The target is methylated-DNA–protein-cysteine methyltransferase from Actinomycetota, in a sequence that may be one domain of the protein, and the binder is a minibinder of 83 residues.

Target sequence: MILDAATVIDSPIGDIFIGLKSWSLVTVEILTDAHKRSSFSSTSGDLEILDEAQKQIAEFFSGNRDSFELPISVAGTAFQMAVWKEIEKLKKGRVLSYGEIARAIGSPMAARAVGAAVGANPLPLIIGCHRVLGSNSKITGYSGGKGLETKRWLLWHENIEYKN

Starting binder, the first parent sequence: QRREYFARAMSYAQQVSNPALREEMERFLEENKNSGIDVFLKAFLSRAAELLANGGSQEEIEELMRSFLAAARAYQEYIRERQ

Folding the sequences together gives this model.
Amino acid sequence: MILDAATVIDSPIGDIFIGLKSWSLVTVEILTDAHKRSSFSSTSGDLEILDEAQKQIAEFFSGNRDSFELPISVAGTAFQMAVWKEIEKLKKGRVLSYGEIARAIGSPMAARAVGAAVGANPLPLIIGCHRVLGSNSKITGYSGGKGLETKRWLLWHENIEYKN
Amino acid sequence: QRREYFARAMSYAQQVSNPALREEMERFLEENKNSGIDVFLKAFLSRAAELLANGGSQEEIEELMRSFLAAARAYQEYIRERQ
Repeated sequence: MILDAATVIDSPIGDIFIGLKSWSLVTVEILTDAHKRSSFSSTSGDLEILDEAQKQIAEFFSGNRDSFELPISVAGTAFQMAVWKEIEKLKKGRVLSYGEIARAIGSPMAARAVGAAVGANPLPLIIGCHRVLGSNSKITGYSGGKGLETKRWLLWHENIEYKN
Repeated sequence: QRREYFARAMSYAQQVSNPALREEMERFLEENKNSGIDVFLKAFLSRAAELLANGGSQEEIEELMRSFLAAARAYQEYIRERQ
């Protein structure tokens, strides 16, 4: 994907890359190697959006923000979009299981496929996929950052109980 | 701050010679006068100021406005679908 602008934000879970296209955030990546990505922009308007994203992410990590109000644009298969839409309904401190999502989107037998869609989330943090757990609140995989280490940090930050 | 951003955006809309686009932009701004489109509006104002500073054409200003409206409306529809 060709991005119009991007920024790299320092955070307690590592550097966070945020990419913007056509007035909207289209990708978030929690980095394990700070040199993998770099900031760039072509207009001051892009900087206004990226600066607001940086501000809200800092507020989230400081505990002063519960939800994001940012321009986002999400694209995926109909199944992926349905899964991400269910995750977006979650508020800070709340959780869903993969099975609960599968039932909510009308595919009750598709919990494994839901897991794949959760891992394909293009906007981690903003779409809070770390709030999706296995049955009985078991922590499972996480595709961002340092994997389960990053997911545990986010769950701890939100005071969400889970089982290893 | 919202009132200032709104007034600045309306001033740009009123300079548009294409009456359909002018009316669409004016209507959008009025419909969202009390809603949370602040970041879109700030971004539009910043880009419009750059265009003027660089001698931007009427066509460039109108293209920017169409792009802004398309993006903001798409986001509002996306948010509405989450309810």

Everything said here about structure and binding, outcomes included, comes from computer prediction; none of it has been measured in the laboratory.

The first candidate carries one edit, Glu50 to Val, on the binder's third helix. It is predicted to be harmful, so the parent sequence stays as it is. In the parent, the side chain of Glu50 hydrogen-bonds to the target's Ser44, both to its backbone and to its side chain. Val50 sits near Ser44 but makes little contact with it. The likely reason is polarity: valine's side chain is purely hydrocarbon and cannot form a hydrogen bond, so the polar target serine loses its partner.

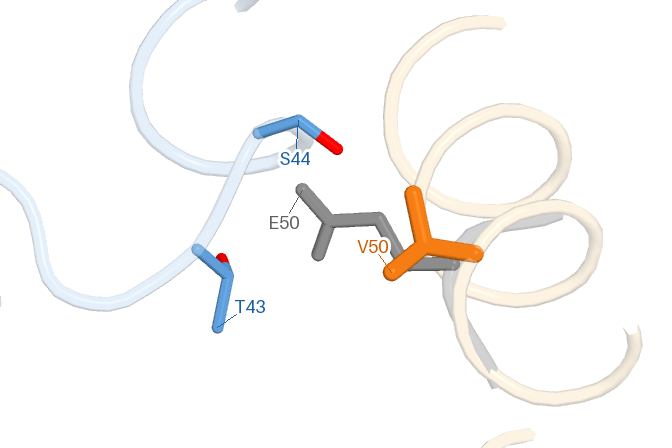
Close-up of the binder edit Glu50 to Val, with the old side chain in gray, the new one in orange and the target's Thr43 and Ser44 in blue. Dashes in these pictures mark polar contacts in a single prediction; the text follows the consensus of the predictions, so the two can differ.

The next candidate combines Glu50 to Ala with Ser67 to Gln, the second edit lying on the binder's fourth helix. The pair is inferior by the score, and neither edit is kept. Ala50 loses both hydrogen bonds to the target's Ser44, much as valine does. At position 67, the parent's serine hydrogen-bonds to the target's Trp23, while Gln67 lies against that tryptophan instead. Elsewhere, the binder's Arg47 gains a hydrogen bond to target Thr43 and a salt bridge with target Asp46, but Phe40 loses its contact with Trp23 and Tyr75 its hydrogen bond to the backbone of Leu70. The loss of polar contact at position 50 may well contribute, though the pairing leaves the share of each edit open.

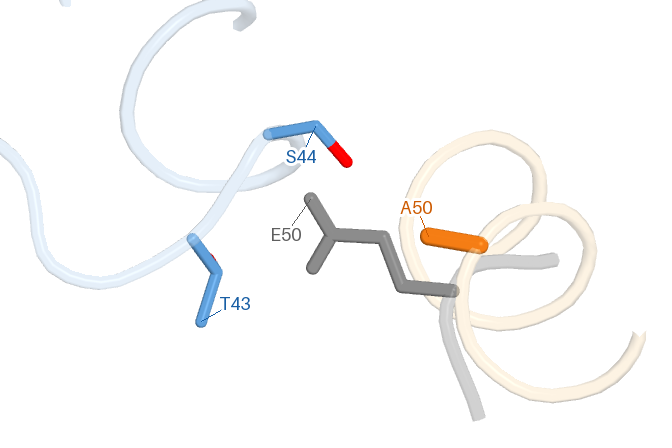
Close-up of the binder edit Glu50 to Ala beside the target's Thr43 and Ser44.

Another candidate joins Glu50 to Asp with Ala71 to Leu, on the fourth helix. It is far inferior by the score, and the parent sequence carries on unchanged. In the parent, Ala71 is a small side chain resting against the target's Trp23. The model cannot place this candidate reliably on the target, so there are no new contacts to read. Aspartate keeps the negative charge of glutamate but is shorter, and leucine is bulkier than alanine; either change could disturb the fit, and the result does not say which one does.

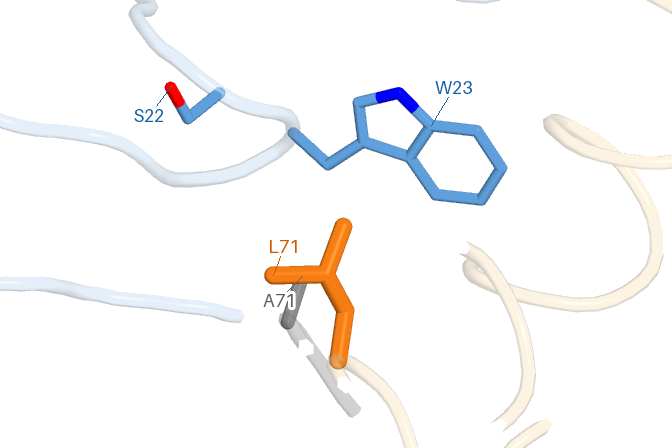
Close-up of the binder edit Ala71 to Leu near the target's Ser22 and Trp23.

Now come Ala43 to Tyr and Glu50 to Gln, both on the third helix. Together they are predicted to be strongly harmful and are dropped. The parent's Ala43 nestles against the target's Trp23, Gly45 and Ile49, and Glu50 holds Ser44 as before. With both edits, the prediction no longer settles on a dependable arrangement. One inference is size: tyrosine is much larger than alanine and may not fit where a small side chain lies close to three target residues. The exchange of glutamate for neutral glutamine could also matter, and the two effects cannot be separated here.

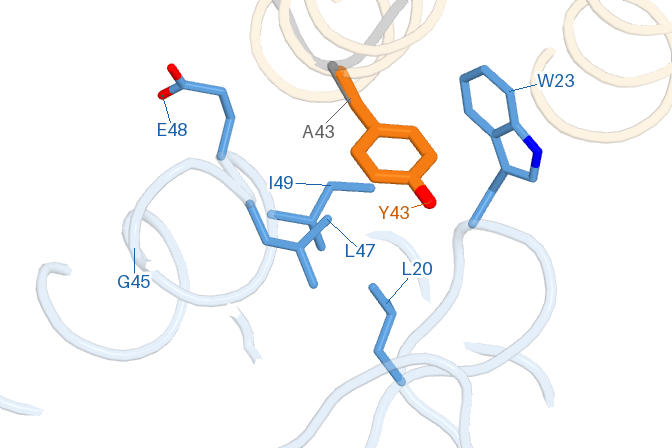
Close-up of the binder edit Ala43 to Tyr among target residues including Trp23, Gly45 and Ile49.

Arg82 to Lys, near the end of the fourth helix, is tested alone. It is predicted to be harmless, scoring about level with the parent sequence, which keeps its arginine. Arg82 lies against the target's Lys85 and Glu88 and forms a salt bridge with Glu88. Lys82 preserves that salt bridge, although it gives up the contact with Lys85, and the binder's neighboring Glu81 loses a backbone hydrogen bond to the same residue. The shared positive charge probably explains the even result, since either side chain can pair with the negative Glu88.

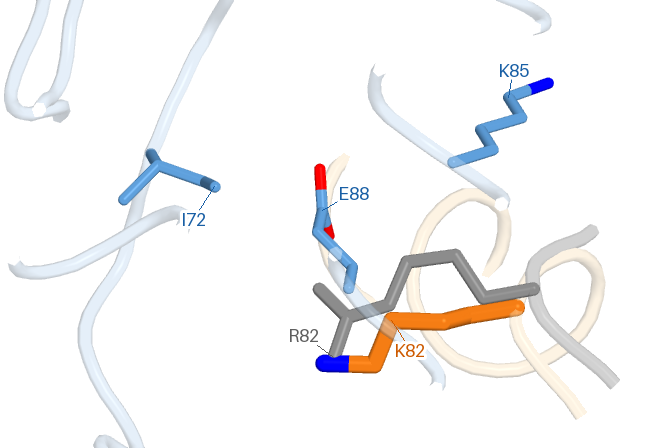
Close-up of the binder edit Arg82 to Lys beside the target's Ile72, Lys85 and Glu88.

Phe40 to Asn, on the third helix, is paired with Glu81 to Pro, on the fourth. The candidate is inferior by the score, and the parent sequence remains in place. Phe40 touches the target's Trp23 and Pro71; Asn40 keeps Pro71 but loses the tryptophan. Glu81's backbone hydrogen bond to target Lys85 disappears with proline, which makes no lasting contact with the target. Around them, the binder's Lys42 gains a salt bridge with target Glu48, and Ser46 trades its side-chain hydrogen bond to Ser44 for one from its backbone, while Tyr75 loses its contacts with Leu70's backbone and Pro71. Replacing a large aromatic with a small polar group beside nonpolar target surface is a plausible cost, but the proline may share the blame.

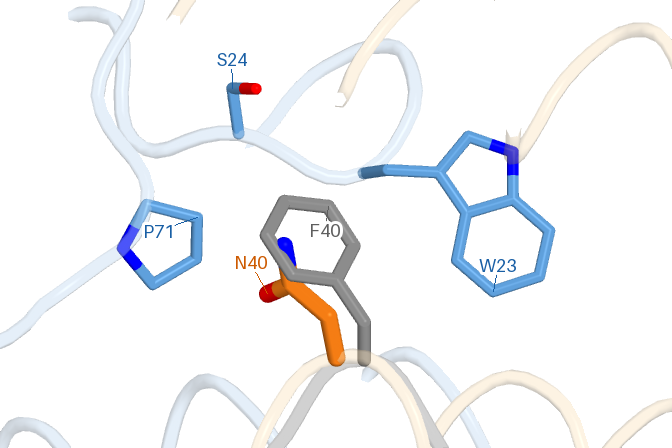
Close-up of the binder edit Phe40 to Asn near the target's Trp23, Ser24 and Pro71.

Two edits on the fourth helix follow: Ser67 to Phe and Tyr75 to Asp. This candidate is predicted to be strongly harmful and goes no further. In the parent, Ser67 hydrogen-bonds to the target's Trp23, while Tyr75 rests on Leu70 and Pro71 and hydrogen-bonds to the backbone of Leu70. The model finds no trustworthy placement for the edited binder. Aspartate is small and charged, so it would be a poor substitute for tyrosine against leucine and proline, though the phenylalanine cannot be cleared of a part in the result.

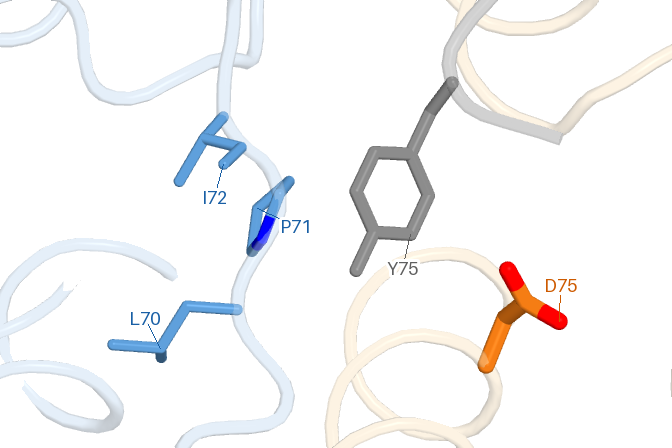
Close-up of the binder edit Tyr75 to Asp, laid onto the earlier design's pose, with the target's Leu70, Pro71 and Ile72.

The pair Ala43 to Tyr and Glu50 to His brings tyrosine back with a different partner. It is far inferior by the score, and the parent sequence holds. Once more the predicted placement is too uncertain to interpret contact by contact. The bulk of tyrosine in place of the small alanine is again a reasonable suspect, but histidine also removes the negative charge of Glu50, so the cause stays unresolved.

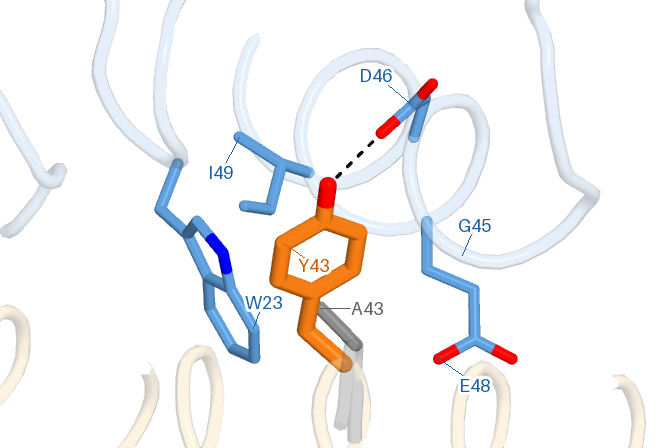
Close-up of the binder edit Ala43 to Tyr with target residues including Trp23, Gly45 and Ile49.

Ser46 to Asn, a single edit on the third helix, is predicted to be strongly harmful, and serine stays. In the parent, Ser46 hydrogen-bonds to the target's Ser44. Asn46 loses that bond, yet it touches both Ser44 and Glu48 and forms a new hydrogen bond to Glu48. The binder's Lys42 also picks up a salt bridge with Glu48. On paper this looks like a fair exchange, so the contacts do not explain the size of the drop.

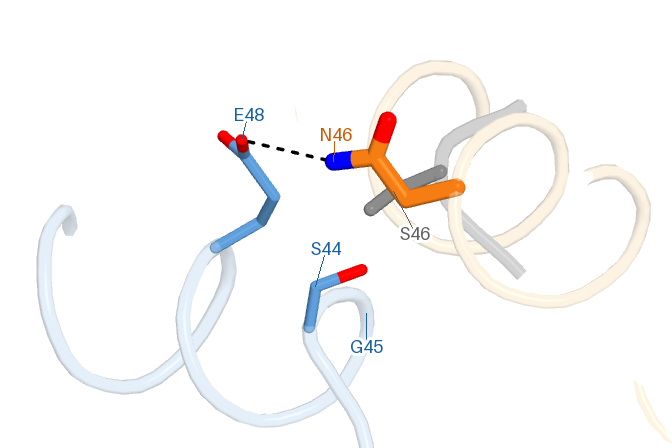
Close-up of the binder edit Ser46 to Asn near the target's Ser44, Gly45 and Glu48.

Ala71 to Lys puts a long, charged side chain on the fourth helix. Tested by itself, it is far inferior by the score, and the parent sequence retains alanine. The parent's Ala71 lies against the target's Trp23, and with lysine the model loses any reliable placement of the binder. Lysine is both larger than alanine and charged, and one or both properties may be unsuited to this spot.

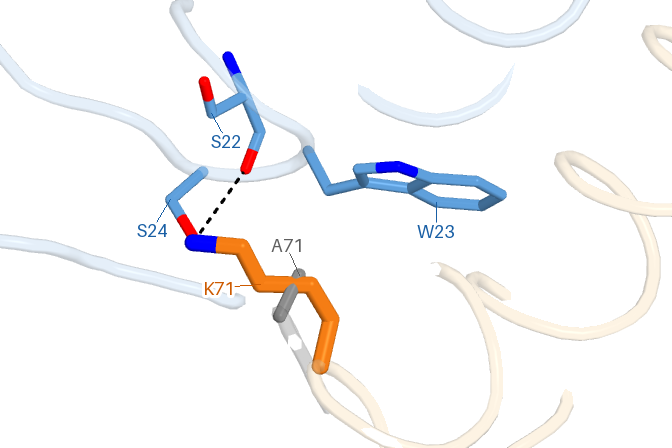
Close-up of the binder edit Ala71 to Lys near the target's Ser22, Trp23 and Ser24.

Glu81 to Gln, on the fourth helix, changes charge while nearly preserving size. It is predicted to be harmless, about equal to the parent sequence, which continues with glutamate. The hydrogen bond from position 81 to the target's Lys85 is made by the binder's backbone, and it is present with either residue. That probably accounts for the small effect: the edit alters a side chain that is not making the contact.

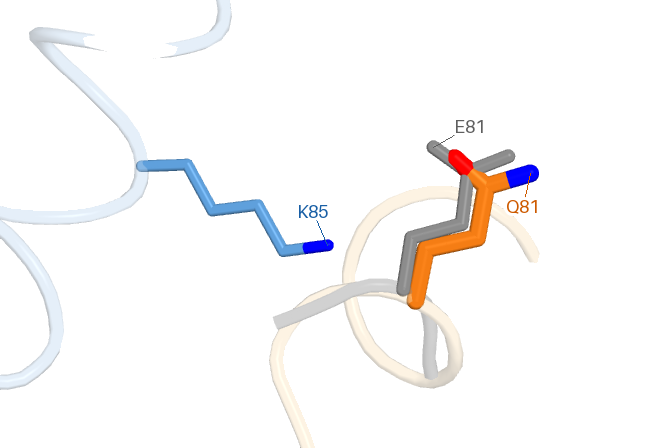
Close-up of the binder edit Glu81 to Gln beside the target's Lys85.

Lys42 to Gln, on the third helix, is joined by Tyr75 to Asn, on the fourth. The candidate is inferior by the score and is set aside. Position 42 has only slight contact with the target's Glu48 before and after. Asn75 still touches Pro71 and hydrogen-bonds to the backbone of Ile72, but it loses Leu70 altogether. The binder's Ser46 switches its hydrogen bond from Ser44 to Glu48, and Glu81 gains a salt bridge with Lys85. The smaller, nonaromatic asparagine probably covers the nonpolar target surface less well than tyrosine, although the edit at 42 could also count.

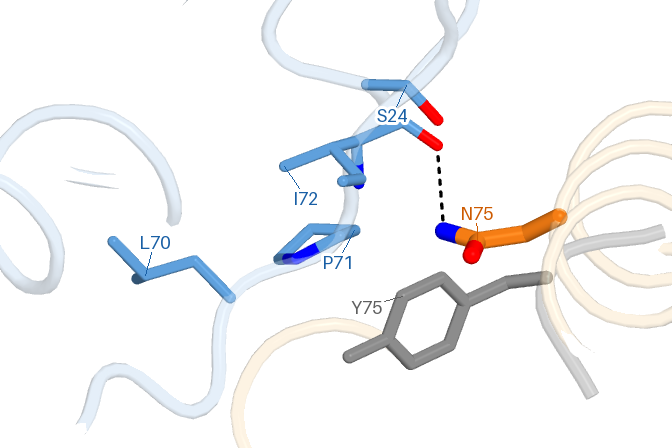
Close-up of the binder edit Tyr75 to Asn near the target's Ser24, Leu70, Pro71 and Ile72.

Ser67 to Lys, alone on the fourth helix, is predicted to be helpful. It is superior by the score, so Lys67 enters the parent sequence. The serine's hydrogen bond to the target's Trp23 is gone; in its place, the lysine lies along Ser22 and Trp23. The binder's Ser46 and Arg47 each gain a backbone hydrogen bond to Ser44, while Arg47 leaves Trp23 and Gly45, and Tyr75 loses its hydrogen bond to Leu70's backbone. A likely benefit is reach, since lysine's long chain can cover more of the target than serine can.

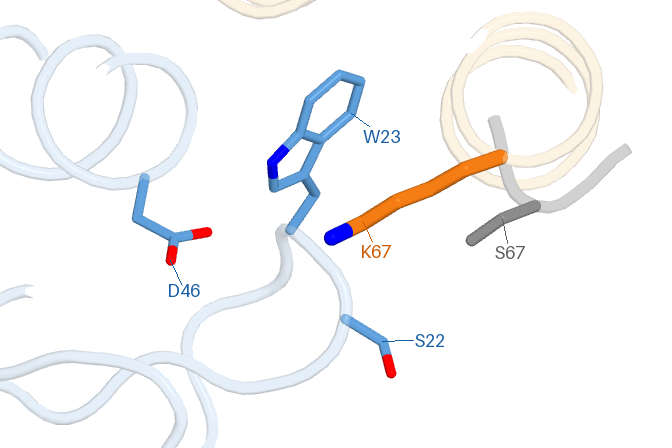
Close-up of the binder edit Ser67 to Lys with the target's Ser22, Trp23 and Asp46.

Built on that new parent, the following candidate has Lys42 to Asn and Lys67 to Pro. It is far inferior by the score, and the parent sequence keeps both lysines. There, Lys42 rests against the target's Glu48 and Lys67 against Ser22 and Trp23. The edited binder has no dependable predicted placement. Proline commonly disrupts helices, which may be the larger problem, but the loss of Lys42's positive charge near Glu48 comes with it.

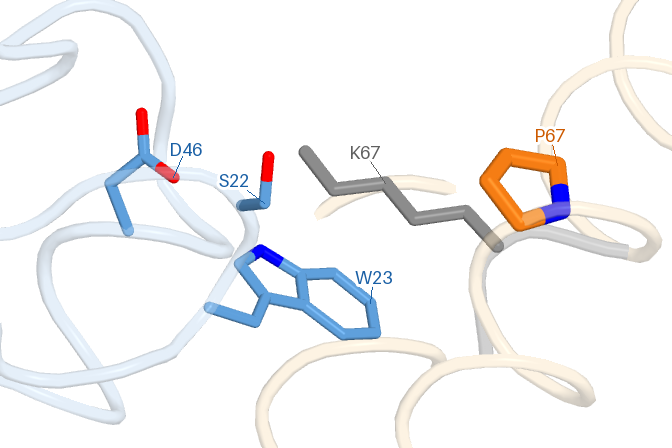
Close-up of the binder edit Lys67 to Pro, laid onto the earlier design's pose, with the target's Ser22, Trp23 and Asp46.

Leu64 to Thr and Tyr78 to His are both on the fourth helix. The pair is superior by the score, and both edits pass into the parent sequence. Thr64 still touches the target's Trp23, as leucine does. His78 keeps its contact with Ile72 and its hydrogen bond to Glu88, though it no longer lies against Glu88 as tyrosine does. The binder's Glu81 also gains a salt bridge with target Lys85. That added pairing of opposite charges may help, but the contacts explain the gain only in part, and the two edits cannot be credited separately.

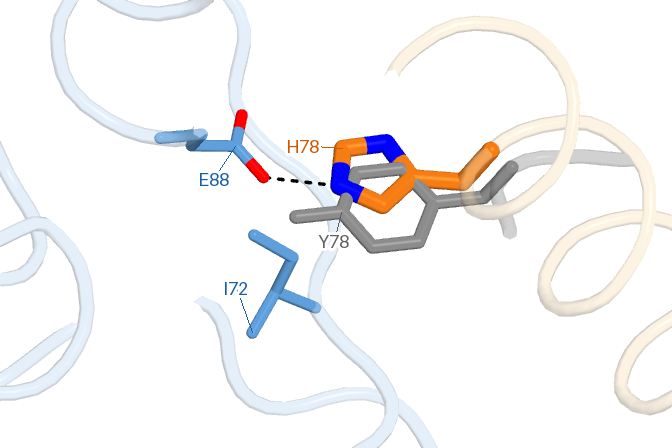
Close-up of the binder edit Tyr78 to His near the target's Ile72 and Glu88.

This last parent sequence is the best of all the candidates, and is predicted to be far superior to the starting binder. It differs by three edits: Leu64 to Thr, Ser67 to Lys and Tyr78 to His.

Final binder: QRREYFARAMSYAQQVSNPALREEMERFLEENKNSGIDVFLKAFLSRAAELLANGGSQEEIEETMRKFLAAARAYQEHIRERQ

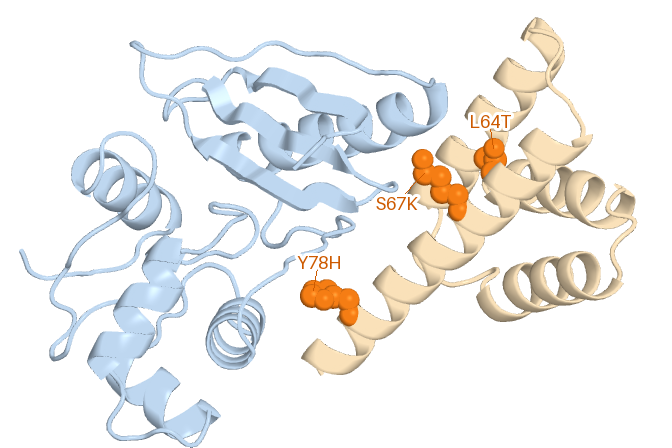
The whole final complex, with the target in pale blue, the binder in pale orange and the side chains that differ from the start as orange spheres.

Taken together, the predictions favor a binder that surrounds the target's Trp23 with side chains of chosen size. Position 71 favors small alanine: lysine alone is strongly harmful, and leucine fails in a pair. Alanine also looks right at 43, where tyrosine fails twice, though never alone. Position 67 favors long, flexible lysine over serine; glutamine, phenylalanine and proline all appear in losing pairs. Threonine is acceptable at 64, on the evidence of a winning pair.

Beside the target's Ser44, position 50 favors glutamate. Valine alone is harmful, and no other replacement tried there succeeds, though each comes with a second edit. Serine is the safer choice at 46, even if the contacts do not show why. Lysine at 42 suits the negative Glu48, but its replacements were tested only in pairs.

Along the target's Leu70, Pro71 and Ile72, the predictions favor aromatic residues at 40 and 75, with small polar or charged substitutes best avoided; here too the evidence comes from pairs. Histidine at 78 can touch Ile72 while hydrogen-bonding to Glu88. At the charged edge, position 82 needs a positive side chain for Glu88, and arginine and lysine serve about equally. Position 81 tolerates glutamine, while glutamate can also pair with Lys85. Proline is a poor bet in these helices, as both candidates containing it lose. The broader lesson is to match size around the tryptophan, polarity at the serine and charge at the edge, and to remember that a new contact does not guarantee a better prediction.